Substitutions in a minibinder against an F5/8 type C domain-containing protein

The target is an F5/8 type C domain-containing protein from a Pseudomonadota bacterium, and the sequence used may represent a single domain. The site is a face of beta strands bearing hydrophobic and small polar side chains, bordered by loops.

Target sequence: MTWKYGEANESVGTLGATWTSGDFRVLGRAGVLLQFVVAANADAVGTIKVQGSNDGTTWDDIEMVLPDGTTSTTYAVASGVNSSFSALVGWYSRIRVVYTRTSGGAAATLSVVACRSRE

The starting binder has 66 residues and three helices: SEIEDLFAELVRLLRKAGKEAIKDFLIDMNPLFAKYPGKVEEKAFMKEFKKILKKHIKKAKKKLSQ

Computed backbone of the complex, before any changes:
Amino acid sequence: MTWKYGEANESVGTLGATWTSGDFRVLGRAGVLLQFVVAANADAVGTIKVQGSNDGTTWDDIEMVLPDGTTSTTYAVASGVNSSFSALVGWYSRIRVVYTRTSGGAAATLSVVACRSRE
Amino acid sequence: SEIEDLFAELVRLLRKAGKEAIKDFLIDMNPLFAKYPGKVEEKAFMKEFKKILKKHIKKAKKKLSQ
């Protein structure tokens, strides 16, 4: 799966289960701007991470800028809270998103929109 | 497209300018993303995105010239 500028929903999942997305190939070496959107969140509790890899086996946690402006490698999804936050990812050939469920979330969704430089 | 060129230029500059410049850019982007969740094709989003790109290109160039 290849992410292009302005494409949405390539790693959409409900927050009703723990999951790891498929690997998203990153074109070029400049970087990828990611928007994360938590929507329809009535009761989801869990954590979101974005990770990068160059070999598909070793995955590094990537810092995000959270809605409150702080940086962290983990975003805590809180019951009833919709949010949007972002990361800029460089020097990895692959990116993935990991959701770890604590509770709830059957109706809640995570969408990822990507913008990357040309090769 | 102009947006693609601006973004490529900004990313090159941000990699040289460092983590704080990246954070500052994302802090400006977060409100824009909140205003247009998942709607990056909209004309209004693209106009504001271009403005933020130009702002941070200018900031990064100034930082790197010091």

All structures and binding effects described here are computed, and would need experiments to confirm them. Each trial is made from the running best and compared with it. Residues belong to the binder unless assigned to the target.

Trial 1 makes Leu26Thr in helix 2, where leucine rests against target Val65, Ser86, Ala87 and Leu88. The substitution is strongly disfavored by the calculation. No reliable binding pose emerges, probably because the shorter, polar threonine cannot cover this largely nonpolar patch.

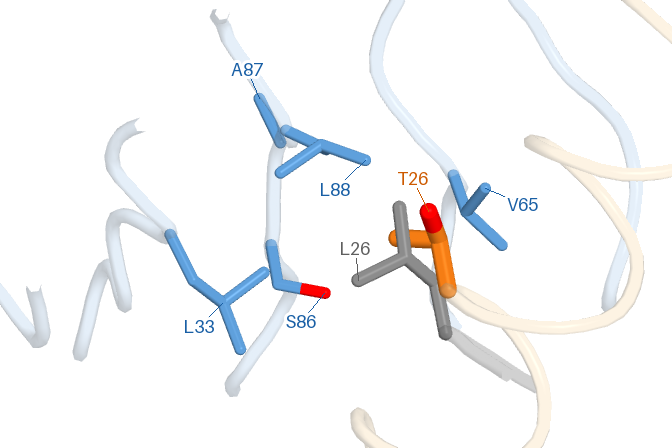
Leu26Thr near target Val65, Ser86 and Leu88, with the old side chain in gray, the new one in orange and target residues in blue. Each close-up shows one of several predicted models, with close polar atoms joined by dashes; the text follows the consensus of the predictions, so the two can differ.

Trial 2 tests Ile22Leu, at a helix 2 position touching target Leu88. It is predicted to be deleterious, and the binder's placement becomes uncertain. Since the two side chains are isomers, shape appears to matter here beyond hydrophobicity.

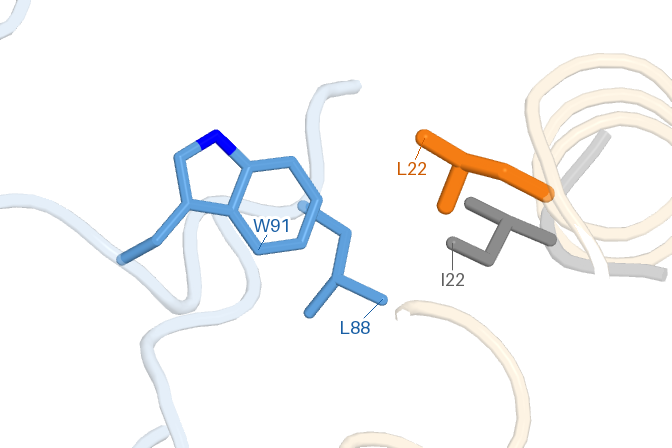
Ile22Leu beside target Leu88 and Trp91.

Trial 3 introduces Gly38Leu in the loop after helix 2, where the glycine backbone hydrogen-bonds to target Gln35. The modelled interface improves greatly, and the substitution is carried forward. Leu38 has no persistent target contact in this model, but Phe7 and Met46 now reach target Trp3, and Lys23 reaches target Val65. The benefit may be indirect, with a less flexible loop adjusting how the helices sit.

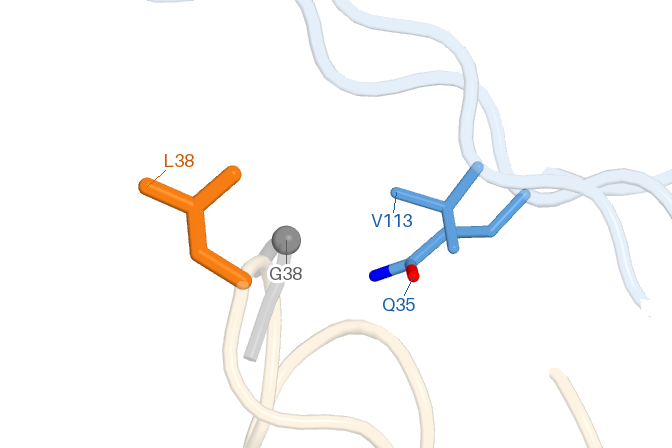
Gly38Leu with target Gln35 and Val113.

Trial 4 makes Phe7Leu in helix 1, replacing a ring that contacts target Trp3, Leu33, Leu88, Cys115, Arg116 and Ser117. The calculation disfavors it. Leucine retains only target Cys115, Arg116 and Ser117, and new contacts from Val11 and Phe25 to target Leu88 apparently fail to compensate.

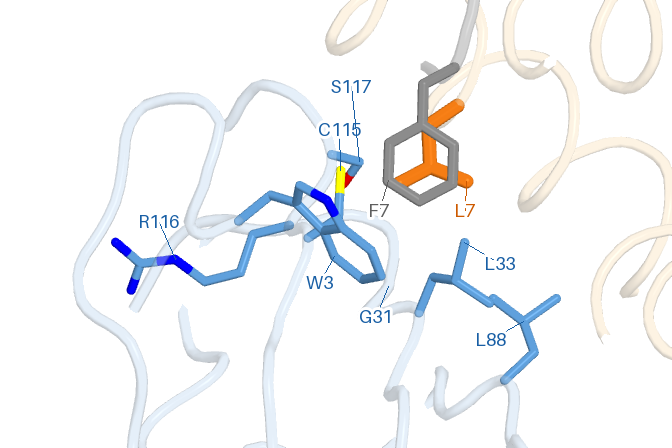
Phe7Leu among target Trp3, Leu33, Leu88 and Cys115.

Trial 5, Phe7Leu/Ala8Gly, replaces the same ring along with an alanine that grazes target Ser117 and Arg118. The modelled interface deteriorates. Leu7 reaches target Leu33 this time, but both it and Met46 are out of contact with target Trp3, which may contribute to the loss.

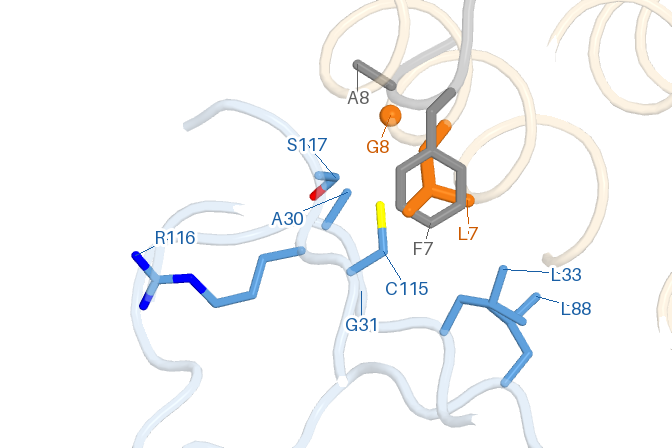
Phe7Leu/Ala8Gly near target Ala30, Leu33 and Ser117.

Trial 6 combines Phe7Tyr/Lys19Tyr/Glu41Ala/Met46Gln. Phe7 lies in the patch around target Leu33, Lys19 forms a salt bridge with target Glu63, Met46 touches target Trp3, and Glu41 has no regular partner. The set is predicted to be strongly deleterious, leaving no dependable pose. Added polarity at packing positions and removal of the salt bridge are plausible but inseparable causes.

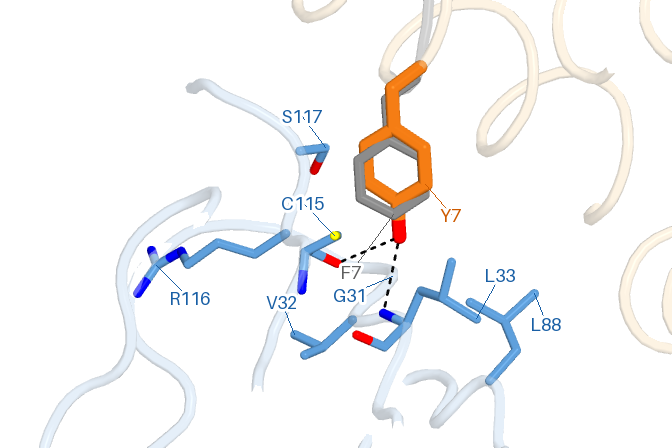
Phe7Tyr among target Leu33, Leu88 and Cys115.

Trial 7 makes Phe7Leu/Ala8Gly/Val11Ala/Ala44Ser. Besides the pair from trial 5, it alters Val11, which contacts target Gly31 and Ser117, and Ala44, a helix 3 residue without a stable target contact. The combination is favored by the calculation and becomes the running best. Ala11 meets target Ala30, while Leu7 packs as in trial 5. The difference from that trial lies in Val11Ala, Ala44Ser or both; a smaller residue 11 may let helix 1 settle more comfortably.

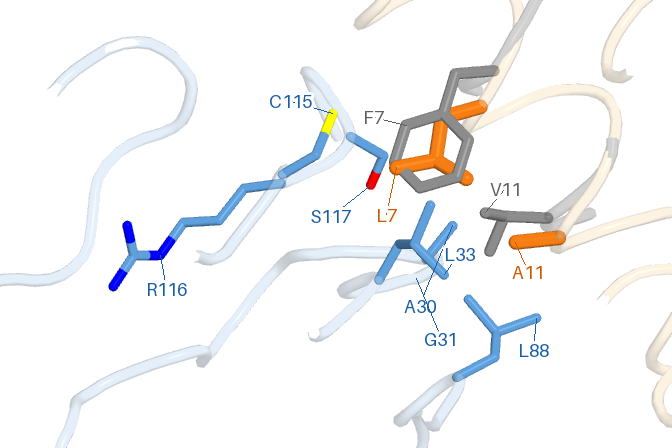
Phe7Leu/Val11Ala near target Ala30, Gly31, Leu33 and Ser117.

Trial 8 places Ile3Pro early in helix 1, where isoleucine now only brushes target Tyr5 and Cys115. The change is predicted to be deleterious. Pro3 contacts target Arg118 and new hydrogen bonds form to target Ser117, but Ser1 and Glu4 lose their backbone hydrogen bonds to that arginine. Proline seems to shift the helix start into a poorer arrangement.

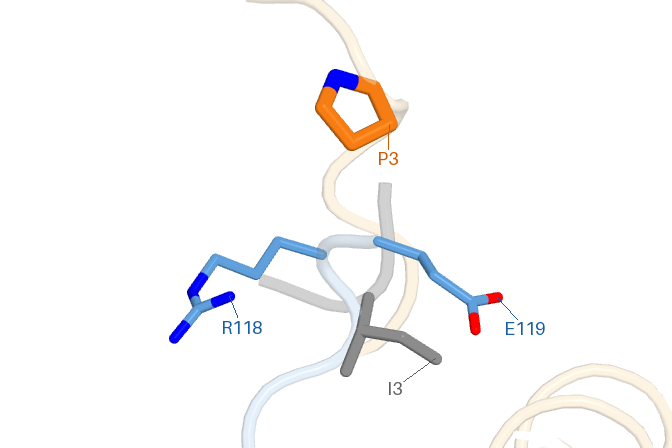
Ile3Pro near target Arg118 and Glu119, with the old binder superposed on the new pose.

Trial 9 tests Arg12Phe/Ile22Met. Arg12 hydrogen-bonds to the backbone of target Glu119, and Ile22 touches target Leu88. The modelled interface deteriorates sharply. Met22 keeps its contact, but Phe12 finds no lasting partner, and Asn30 loses hydrogen bonds to target Val65, Leu66 and Ser86. Either substitution might have disturbed the seating of helix 2.

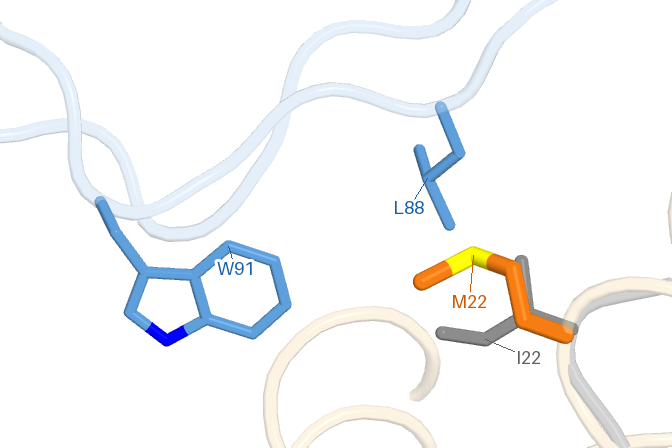
Ile22Met beside target Leu88 and Trp91.

Trial 10 makes Ala34Tyr at the end of helix 2, in marginal contact with target Ser84. The calculation strongly disfavors it. Tyrosine only skims target Gln35 and Ser84, while Leu38 loses the contacts with target Val37 and Ser111 that it has in the running best. The bulky ring may displace the neighboring loop.

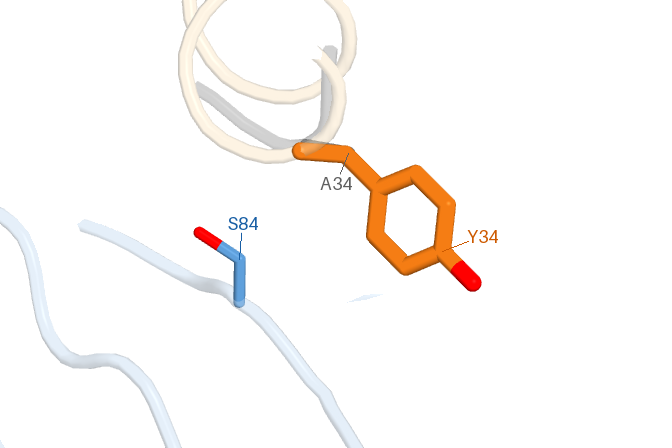
Ala34Tyr beside target Ser84.

Trial 11 combines Glu4Arg/Arg12Glu/Lys23Arg/Leu26Phe. Glu4 lies against target Ser117 and Arg118, Arg12 bonds to target Glu119, Lys23 touches target Thr71, and Leu26 covers the patch around target Val65. The result is predicted to be highly deleterious, with no well-defined pose. Both charge reversals could bring like charges together, and phenylalanine could crowd the patch, but no single cause is isolated.

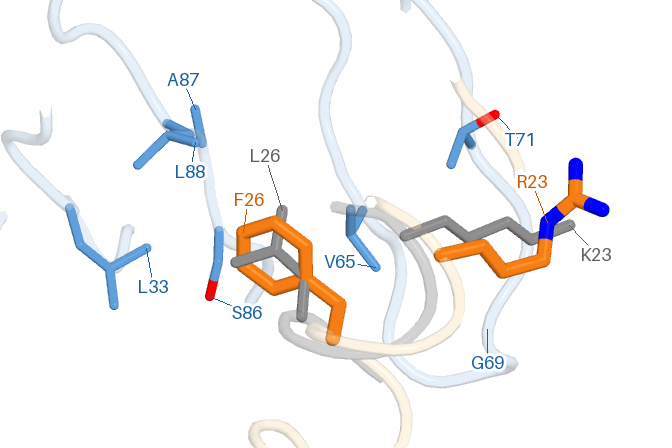
Lys23Arg/Leu26Phe near target Val65, Thr71 and Leu88.

Trial 12 introduces Pro31Lys/Lys39Glu in helix 2 and the following loop, where neither residue consistently touches the target. The pair is predicted to be beneficial and is carried forward. The new side chains also stay off the target, but Ile27, Met29 and Phe45 gain contacts with target Gly69, Leu33 and Trp3, respectively. Phe25 leaves target Leu33, and Phe33 loses its backbone hydrogen bond to target Gln35. Removing proline may relax the helix, although the charge reversal could also contribute.

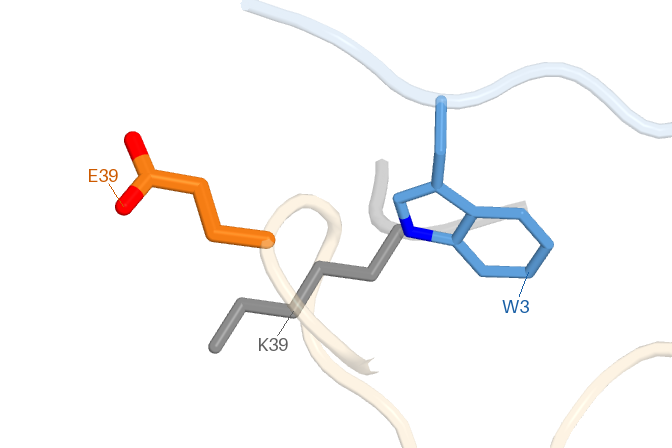
Lys39Glu and target Trp3, with the old binder superposed on the new pose.

Trial 13 makes Glu4Arg/Leu26Ala, changing a backbone partner of target Arg118 and the leucine between target Val65 and Leu88. The modelled interface deteriorates severely, and the binder cannot be placed reliably. Charge repulsion, lost hydrophobic packing or both could be responsible.

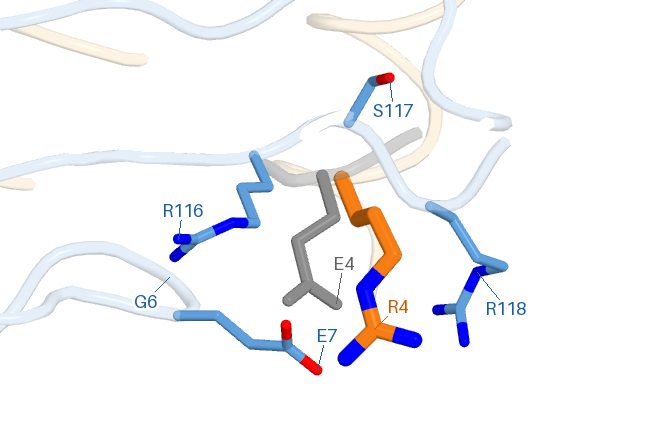
Glu4Arg near target Arg116, Ser117 and Arg118, with the variant superposed on the earlier pose.

Trial 14 tests Phe33Met in helix 2, where the ring lies across target Leu33, Gln35 and Ser86. It is strongly disfavored by the calculation. Methionine holds only target Gln35, suggesting that a broad, rigid ring spans these strands better than a flexible chain.

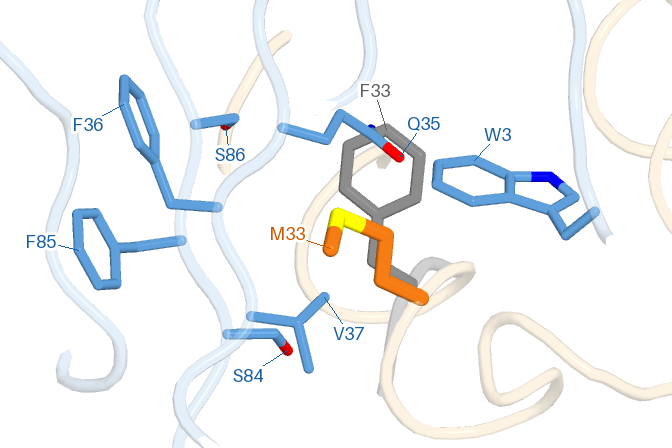
Phe33Met near target Gln35, Val37 and Ser86.

Trial 15 makes Leu6Ala/Glu41Asp at helix 1 and loop positions that lack persistent target contacts. The pair is predicted to be about neutral, and the running best is unchanged. Neither replacement engages the target, which probably explains the tolerance.

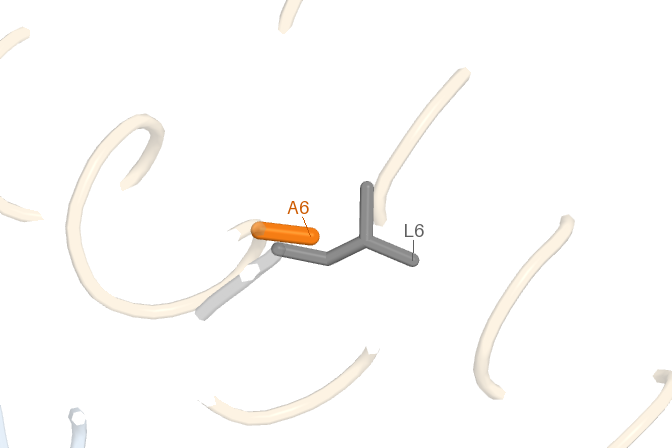
Leu6Ala, with no target residue near enough to be drawn.

Trial 16 introduces Asn30Tyr in helix 2. The asparagine hydrogen-bonds to the backbones of target Val65, Leu66 and Ser86 and to that serine's side chain, and touches target Phe85. The substitution is predicted to be strongly deleterious, and no trustworthy pose results. Tyrosine likely neither fits the space nor reproduces the donor and acceptor geometry of the small amide.

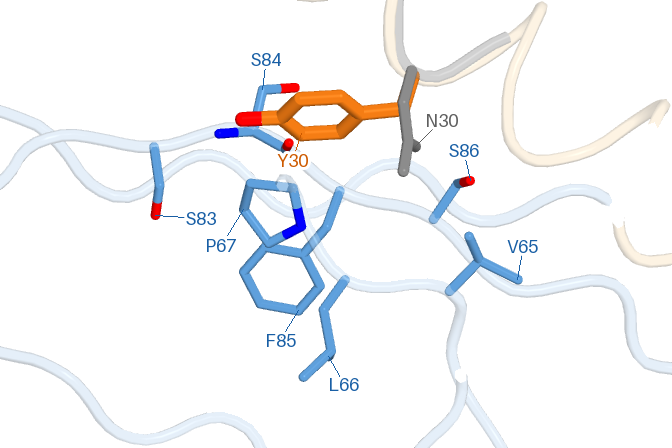
Asn30Tyr near target Val65, Leu66 and Ser86, with the variant superposed on the earlier pose.

Trial 17 makes Ile27Ala, shortening a helix 2 side chain that rests on target Gly69. The calculation disfavors it heavily and leaves the pose unresolved. Glycine exposes the target backbone, which isoleucine can cover but alanine probably cannot reach.

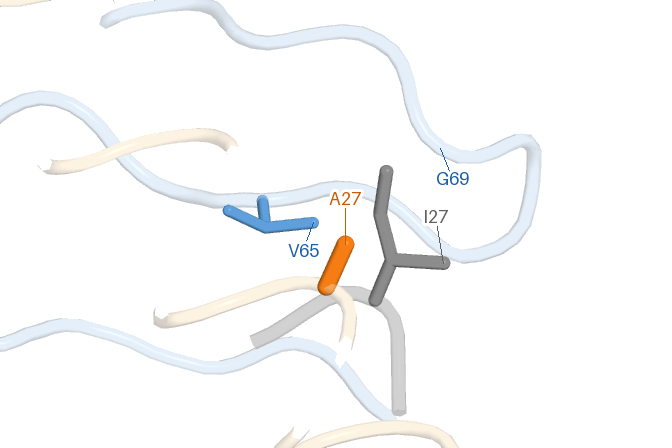
Ile27Ala beside target Val65 and Gly69.

Trial 18 combines Gly8Ala/Leu38Val/Glu42Asp/Phe45Leu. Gly8 grazes target Ala30 and Ser117, Leu38 contacts target Val37 and Val113, Glu42 has no regular partner, and Phe45 in helix 3 meets target Trp3 and Tyr5. The modelled interface deteriorates markedly. Val38 keeps only target Val113, Leu45 scarcely reaches target Trp3, and Leu7 loses target Leu33 and Arg116. Shrinking the hydrophobic side chains is a likely cause, though individual effects are not separated.

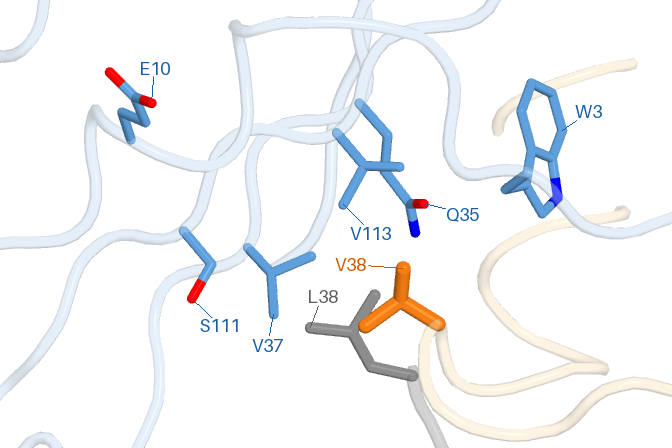
Leu38Val near target Val37, Ser111 and Val113.

Trial 19 tests Leu7Phe/Leu38Gln. Leu7 contacts target Leu33, Cys115, Arg116 and Ser117, and Leu38 sits on target Val37 and Val113. The pair is disfavored by the calculation. Phe7 adds target Gly31, Val32 and Leu88, but Gln38 disengages and Glu4 loses its backbone hydrogen bond to target Arg118. These losses seem to outweigh the wider packing of the ring.

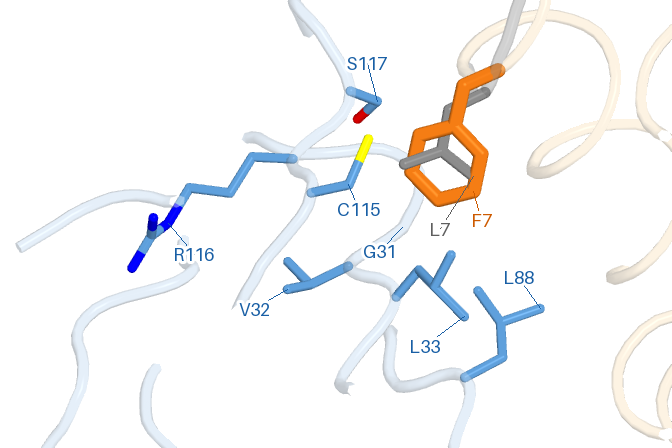
Leu7Phe among target Gly31, Leu33, Leu88 and Cys115.

The overall best is the design from trial 12, which carries Phe7Leu/Ala8Gly/Val11Ala/Pro31Lys/Gly38Leu/Lys39Glu/Ala44Ser. The calculation strongly favors it over the start and predicts its interface with confidence.

Final sequence: SEIEDLLGELARLLRKAGKEAIKDFLIDMNKLFAKYPLEVEEKSFMKEFKKILKKHIKKAKKKLSQ

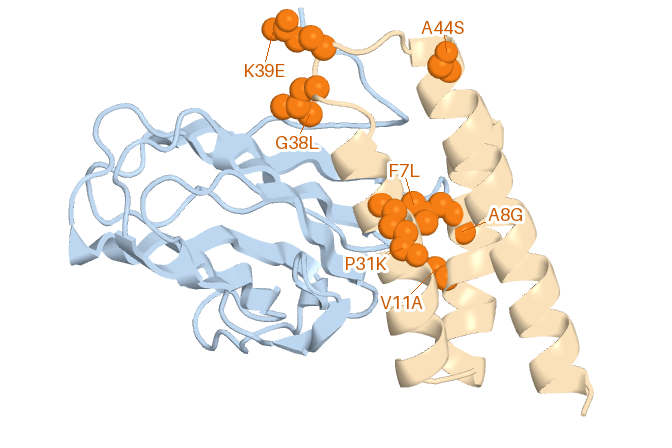
The final complex, with the target in pale blue, the binder in pale orange and side chains that differ from the start as orange spheres.

Against this target, the predictions favor a closely fitted helix 2. It has isoleucine at position 22 against target Leu88, leucine at 26 on the patch around target Val65, isoleucine at 27 over target Gly69, asparagine at 30 bonding to the target backbone, and phenylalanine at 33 across the strands, with a small residue at 34. In helix 1, they favor backbone hydrogen bonds from Ser1 and Glu4 to target Arg118, and Leu7 only in company with the other substitutions of trial 7. Leucine suits loop position 38 beside target Val37 and Val113, while the large nonpolar Phe45, Met46 and Phe49 cover the region around target Trp3 and Tyr5. Positions without direct contact can also matter, as Pro31Lys/Lys39Glu suggests.

The predictions argue against threonine at 26, alanine at 27, methionine at 33, tyrosine at 30 or 34, and proline at 3. Charge reversals at 4 and 12, valine or glutamine at 38, and leucine at 45 also appear unfavorable, although that evidence comes only from combined substitutions.